The target is a bacterial helicase.

Target sequence: MQIKIFTISVLDNTQSENDLNKFLRAHKILEVQNQLIQNNNSAHWCFCIKYLENSYNSTINSPKSSSKKIDYKTVLDEKTFELFSKLREIRKAIASEDGVPAYAVFTDEELVSISKLETISKPSLLTIKGIGDKKIERFAERVISRIKD

Starting minibinder sequence: SARKAFENFELALDLAMDGGADKEYFAENYGREALEYDGDEYHEELGFSEDEVREIFRAFGEAFENRKSEEDLKRRKQAIYERFFKNR

The predicted pose of the binder on its target:
């Protein structure tokens, strides 16, 4: 069982209501508790929503992970981060050229793995989880050639 | 368009699974990545919430792993289209 809390202003609630309703449609709701919270200057509806996250697909709490970005500058050494940053720019260019989203090219996790390779080549790229023959055939030549620029 | 967005999810699935991804890798890493990048206007144009985007990636990963045949995979993908994309 997971919980989600929404706070909706009585006076300005259009966006907050839309967000709440989208959440309710997207999840299996077990219980909704609401409470009006008032003081001299404001009033808000507080919604405590208990819902079932699909544990069949994973125990990972997907709704919370979107607000927490990994700061790769703090977790990678300076040289690796510089290469990682260059790889992100190359991915962006490839995505634009192919008319596809960046996530369809490489994930950030895959780019971190690439940035840590001793040698960036088709064989070494193939050792990375998520990078198979199809990704190599489509993207590897552009990555290898442009990383040398 | 809804069809182009659907095709982008299909491409991402095909490339990831060819590379040894499983449904958990696909749902977690691709769902997070899709929400972090600007310039993918399909999510905003189509009005997908963050939770819907994650659910779509999860559904594609499940469809791939639970498939009984290529024909069954096509049917499962069509069900995803009708659930999330048809009315967008």
């Amino acid at each position: 069982m997971q919980i989600k809390i929404f706070t909706i202003s009585v006076l300005d609630n259009t966006q907050s209501e839309n967000d709440l309703n989208k959440f309710l449609r997207a999840h299996k709701i077990l219980e909704v508790q609401n409470q009006l919270i008032q003081n001299n200057n404001s009033a808000h509806w507080c919604f405590c929503i208990k819902y079932l996250e699909n544990s069949y697909n994973s125990t990972i709490n997907s709704p919370k992970s979107s607000s927490k970005k990994i700061d790769y500058k703090t977790v990678l050494d300076e040289k690796t981060f510089e290469l990682f940053s260059k790889l992100r720019e190359i991915r962006k260019a490839i995505a634009s050229e192919d008319g596809v989203p960046a996530y369809a090219v490489f994930t950030d996790e895959e780019l971190v793995s690439i940035s840590k390779l001793e040698t960036i080549s088709k064989p070494s790229l193939l050792t990375i989880k998520g990078i198979g023959d199809k990704k190599i055939e489509r993207f590897a030549e552009r990555v290898i050639s442009r990383i040398k620029d | 368009s809804a069809r182009k967005a659907f095709e982008n999810f299909e491409l991402a699935l095909d490339l990831a699974m060819d590379g040894g991804a499983d449904k958990e890798y696909f749902a977690e890493n691709y769902g997070r990545e899709a929400l972090e990048y600007d310039g993918d206007e399909y999510h905003e144009e189509l009005g997908f919430s963050e939770d819907e985007v994650r659910e779509i990636f999860r559904a594609f990963g499940e469809a791939f792993e639970n498939r009984k045949s290529e024909e069954d995979l096509k049917r499962r993908k069509q069900a995803i289209y009708e659930r999330f994309f048809k009315n967008r």

All structures and binding changes here are computed predictions, with nothing measured in the lab.

## Trial 1: Ala16

Problem: What does A16Q, in the binder's first helix, do to the starting baseline?

Solution: It is predicted to weaken binding. Ala16 only grazes target Gly130, while glutamine hydrogen-bonds to target Glu110. But the pose shifts, and the binder loses Ala12's packing, Asp22's salt bridge and Tyr25's own bond to Glu110, which probably outweighs the gain.

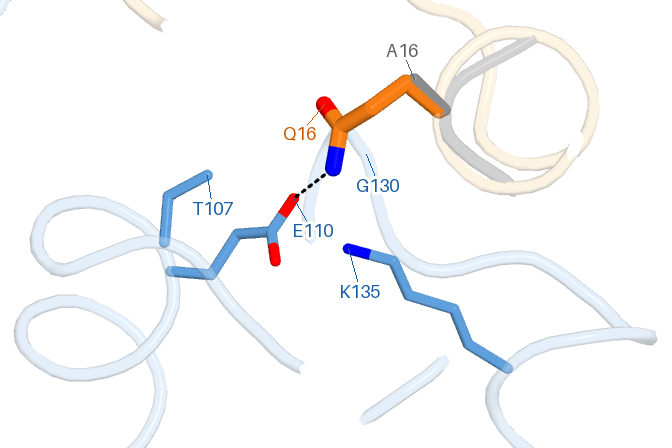
A16Q is shown with the old side chain gray, the new one orange, and target Thr107, Glu110, Gly130 and Lys135 blue. Dashes in these pictures mark polar contacts in a single prediction; some don't hold up in repeat predictions, and the text doesn't count them.

## Trial 2: Arg58

Problem: Does R58K, in helix 4, matter?

Solution: Predicted binding stays about the same. The pose moves, but neither positive side chain keeps a contact with the target.

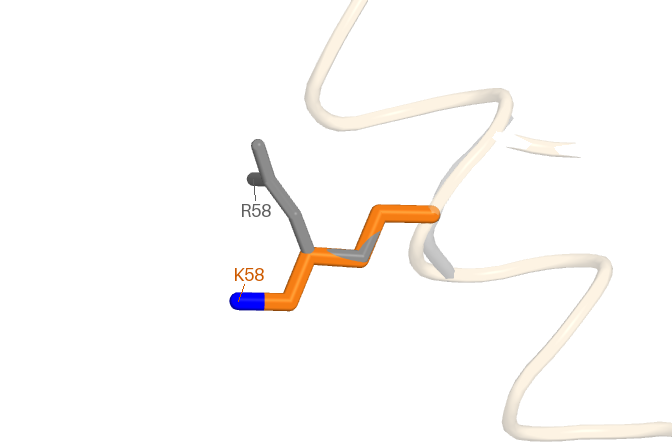
R58K has no target residue near enough to draw.

## Trial 3: Gly19

Problem: What happens when G19F adds a ring to helix 1?

Solution: Binding is predicted to weaken greatly. Gly19 makes a backbone-to-backbone hydrogen bond with target Gly130. Phenylalanine trades it for packing against target Lys129 and Gly130, and in the shifted pose binder Asp14 loses its salt bridge to target Lys134. Glycine's small size likely lets the backbones meet.

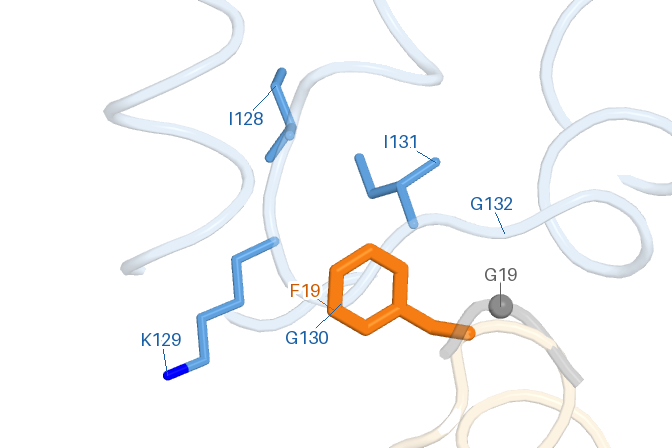
G19F appears beside the target loop from Ile128 to Gly132.

## Trial 4: Phe9, Lys23, Glu24

Problem: How does F9L/K23Q/E24K, across helices 1 and 2, fare?

Solution: It leaves predicted binding essentially unchanged. Either residue at position 9 merely brushes target Tyr103, and positions 23 and 24 have no lasting contact before or after.

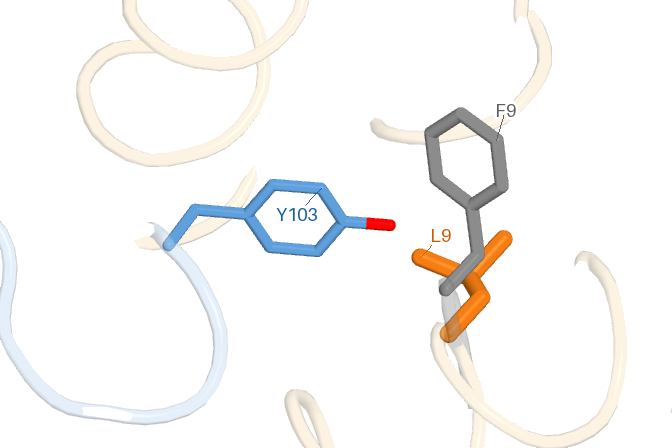
F9L is drawn with target Tyr103.

## Trial 5: His43

Problem: What comes of H43Y in helix 3?

Solution: Predicted binding holds level. A faint touch on target Tyr103 becomes a hydrogen bond, but the pose shifts and binder Tyr37 loses its bond to target Asp108. The two may cancel.

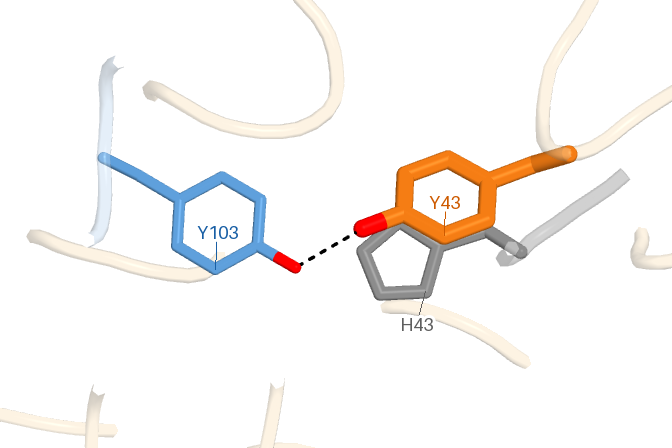
H43Y appears with target Tyr103.

## Trial 6: Asp38

Problem: D38E lengthens a loop side chain by one carbon. What follows?

Solution: The edit is predicted to strengthen binding, and it joins the baseline. Asp38 has no stable contact, whereas Glu38 rests against target Pro101 and Tyr103, presumably thanks to its longer reach. Binder Lys4 also gains a hydrogen bond to the backbone of target Gly99.

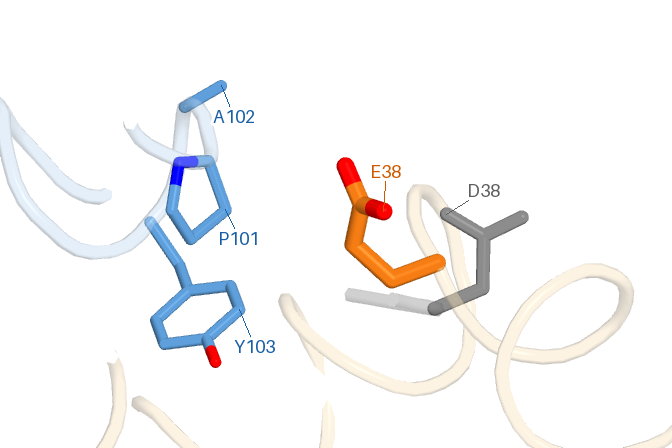
D38E is shown with target Pro101, Ala102 and Tyr103.

## Trial 7: Glu62

Problem: What if E62S removes a charge from helix 4?

Solution: Little change in binding is predicted. The pose shifts, but neither residue holds on to the target.

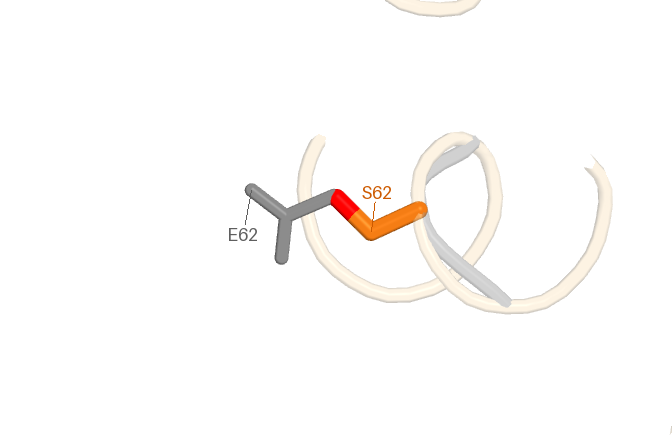
E62S has no target residue within drawing range.

## Trial 8: Phe57, Glu62, Arg83

Problem: What does F57N/E62I/R83T do in helices 4 and 5?

Solution: It is predicted to weaken binding sharply. Asn57 gives up Phe57's packing against target Tyr103, while positions 62 and 83 remain out of contact. Binder Asp14 and Tyr30 also lose their bonds to target Lys134 and Lys135. The missing ring is a plausible cause, though it is not tested alone.

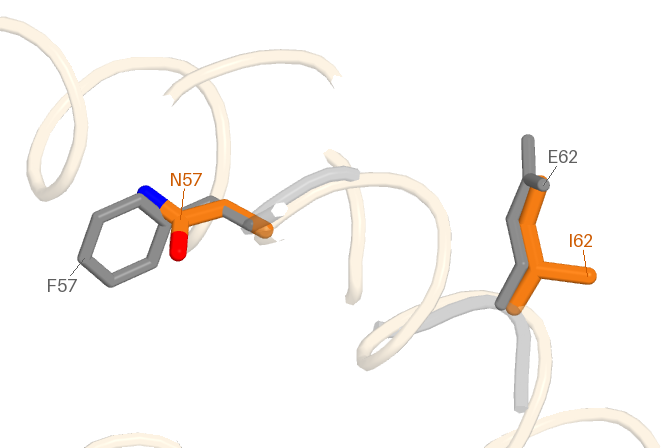
F57N and E62I appear with no target residue close enough to draw.

## Trial 9: Arg32, Phe57, Arg83

Problem: And what about R32E/F57W/R83Q, in helices 2, 4 and 5?

Solution: Predicted binding again weakens greatly. Glu32 drops Arg32's contact with target Ser66, Trp57 still meets target Tyr103, and position 83 stays uninvolved. The pose shifts, and binder Tyr30 loses its bond to target Lys135. Either the charge reversal or the bulkier ring could contribute.

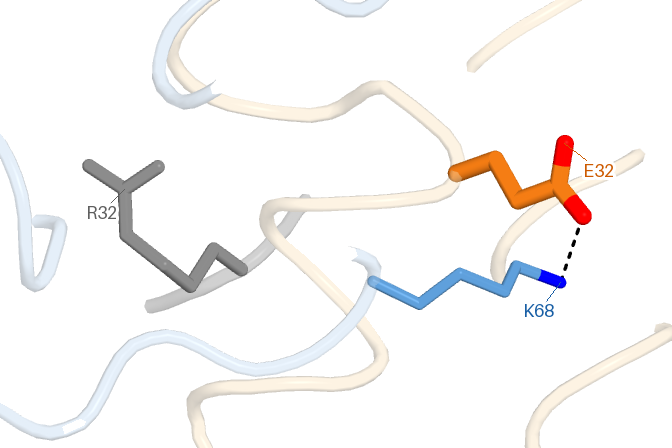
R32E is drawn with target Lys68.

## Trial 10: Leu15

Problem: How does helix 1 take the negative charge of L15E?

Solution: The edit is predicted to weaken binding severely. Leu15 nestles against target Lys134, Lys135 and Phe139. Glutamate keeps the lysines and forms a salt bridge with target Arg138, but loses Phe139. The bridge apparently cannot repay the cost of putting a charge where nonpolar packing was.

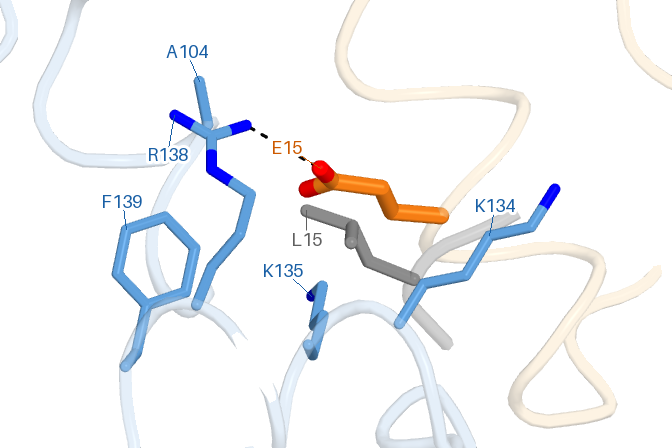
L15E is shown among target Lys134, Lys135, Arg138 and Phe139.

## Trial 11: Phe9

Problem: What does F9L do alone in helix 1?

Solution: Binding is predicted to stay much as it is. Both side chains only skim target Tyr103, so the ring seems dispensable.

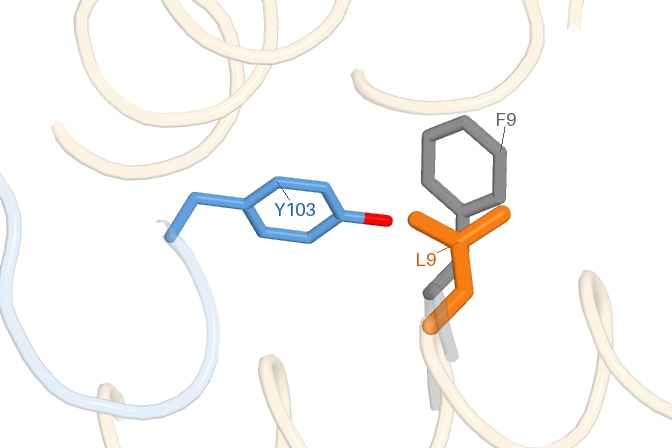
F9L appears beside target Tyr103.

## Trial 12: Leu15, Ala21, Ala34

Problem: L15I/A21L/A34Q alters helix 1, the following loop and helix 2. With what result?

Solution: Binding is predicted to weaken drastically. In the baseline, Leu15 lies against target Phe139 and two lysines, Ala21 grazes target Lys129, and Ala34 meets target Tyr103. The variant cannot be placed reliably on the target, so contacts cannot show which edit is responsible.

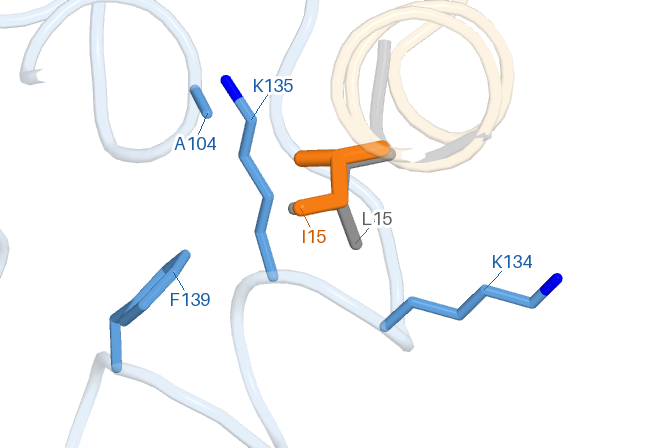
L15I is laid onto the earlier pose, with target Ala104, Lys134, Lys135 and Phe139.

## Trial 13: Tyr25, Glu50, Glu55

Problem: What if Y25R/E50K/E55S makes helices 2 and 4 more positive?

Solution: Predicted binding hardly moves. Tyr25 hydrogen-bonds to target Glu110 and leans on target Lys129, whereas Arg25 forms salt bridges with target Glu109 and Glu110, perhaps an even trade. In the shifted pose, position 50 goes from brushing target Ser67 to packing against target Tyr56. Position 55 stays out of contact.

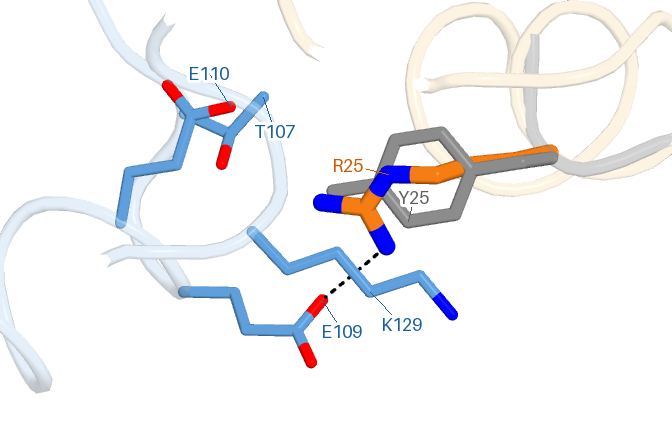
Y25R is drawn with target Thr107, Glu109, Glu110 and Lys129.

## Trial 14: Tyr25

Problem: Y25F removes a hydroxyl from helix 2. Does it matter?

Solution: The predicted effect on binding is neutral. Phe25 keeps the packing against target Lys129 without the bond to target Glu110, suggesting that bond is expendable. Binder Glu38 also loses its packing, so those contacts may not fully explain trial 6.

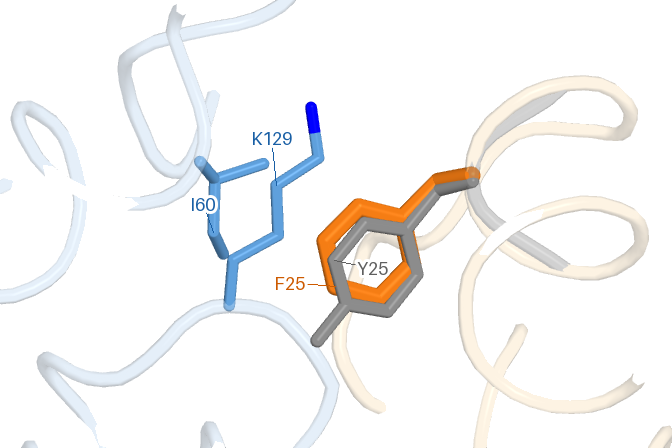
Y25F appears with target Ile60 and Lys129.

## Trial 15: Leu15

Problem: How does L15Q, polar but uncharged, fare in helix 1?

Solution: It is predicted to weaken binding, though less than L15E. Glutamine hydrogen-bonds to the backbone of target Ala104 and still touches target Lys135, but loses Lys134 and Phe139. Both polar replacements give up Phe139, which points to a preference for leucine's nonpolar fit.

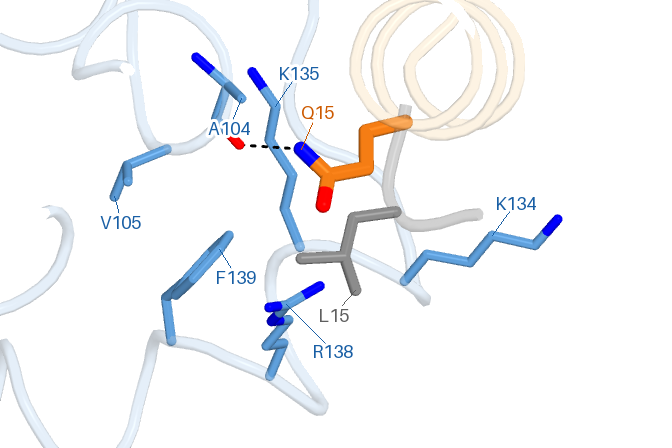
L15Q is shown with target Ala104, Lys134, Lys135 and Phe139.

## Trial 16: Tyr30

Problem: What follows from Y30K in helix 2?

Solution: A large weakening of binding is predicted. Both residues lie against target Tyr103 and Thr107, but lysine loses Tyr30's hydrogen bonds to target Glu110 and Lys135. It bonds to Tyr103's backbone instead, with its positive charge near Lys135, where repulsion probably adds to the loss.

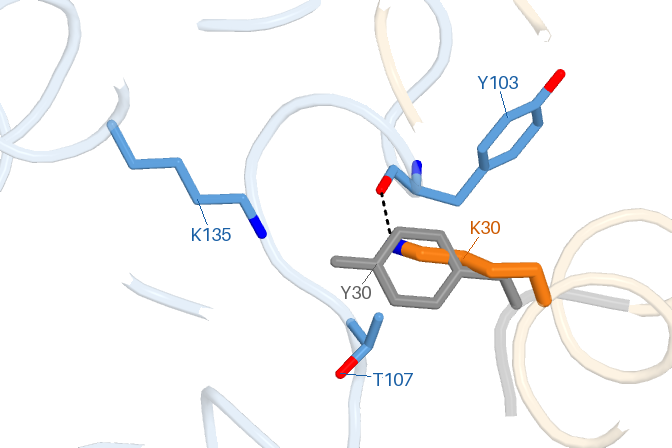
Y30K is drawn with target Tyr103, Thr107 and Lys135.

## Trial 17: Glu36

Problem: E36F swaps an acid for a ring in helix 2. What happens?

Solution: Binding is predicted to strengthen, and E36F joins D38E in the baseline. Both residues lie along target Lys69, but phenylalanine removes a negative charge near target Asp108, likely relieving repulsion. As the pose shifts, binder Glu33 gains a salt bridge to Lys69.

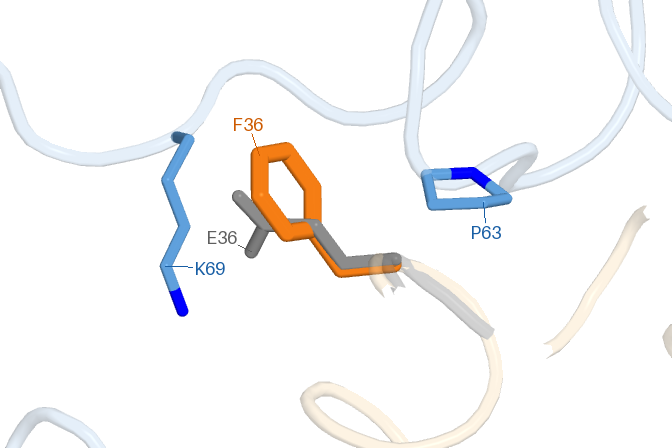
E36F appears with target Pro63 and Lys69.

## Trial 18: Gly31, Glu33, Ala34

Problem: How does G31P/E33S/A34M, all in helix 2, fare?

Solution: Together the edits are predicted to strengthen binding, and all enter the baseline. Position 31 gains a light touch on target Ser67. Ser33 gives up salt bridges to target Lys69 and Arg91, but keeps the hydrogen bond to target Asp108's backbone without the like charge. Met34 offers target Tyr103 a larger nonpolar side chain than alanine does. Less repulsion and fuller packing may both help, but no single edit can take the credit.

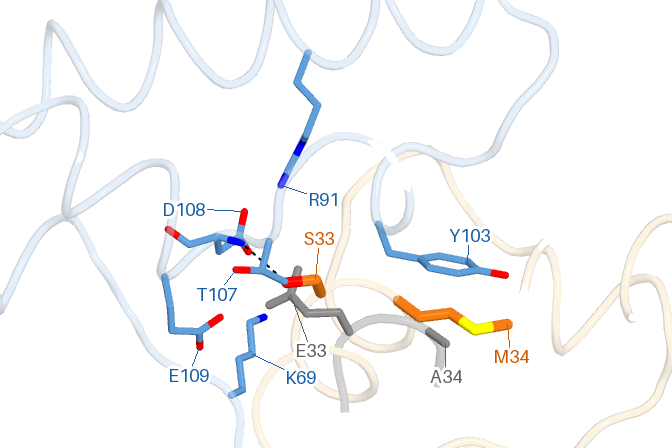
E33S and A34M are shown with target Lys69, Arg91, Tyr103, Thr107 and Asp108.

## What the target wants

The best design carries G31P/E33S/A34M/E36F/D38E and is predicted to bind far more strongly than the start.

Final sequence: SARKAFENFELALDLAMDGGADKEYFAENYPRSMLFYEGDEYHEELGFSEDEVREIFRAFGEAFENRKSEEDLKRRKQAIYERFFKNR

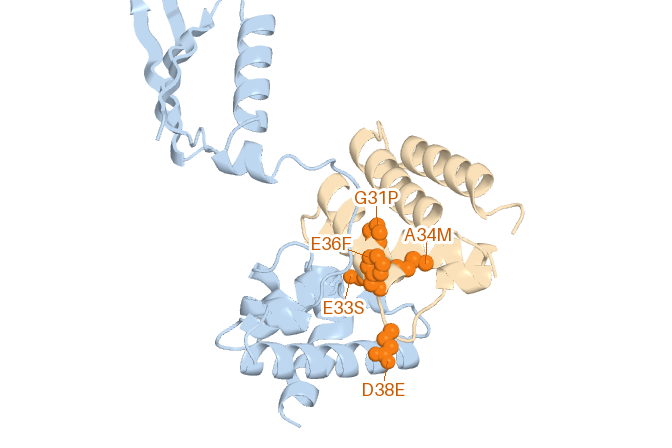
The final complex shows the target pale blue, the binder pale orange and the side chains that differ from the start as orange spheres.

The predictions favor an interface carried by the binder's first two helices. In helix 1, they favor nonpolar Leu15 against target Phe139 and tiny Gly19 against the backbone of target Gly130, with binder Asp14 and Asp18 engaging target Lys134.

In helix 2, they favor Tyr30, which both packs against target Tyr103 and hydrogen-bonds to target Lys135. Binder Ala12, Met34 and Phe57 add nonpolar surface around Tyr103, though none is tested alone. Near target Asp108, uncharged residues are preferred: Phe36 and, less certainly, Ser33. Glutamate is favored over aspartate at loop position 38, although it keeps no steady contact in the final complex. Binder positions 9, 25, 43, 58 and 62 each tolerate the single edit tried.

The predictions argue against polar residues at 15, bulk at 19, glutamine at 16 and lysine at 30. Each of these makes a new contact but displaces existing ones, and predicted binding weakens.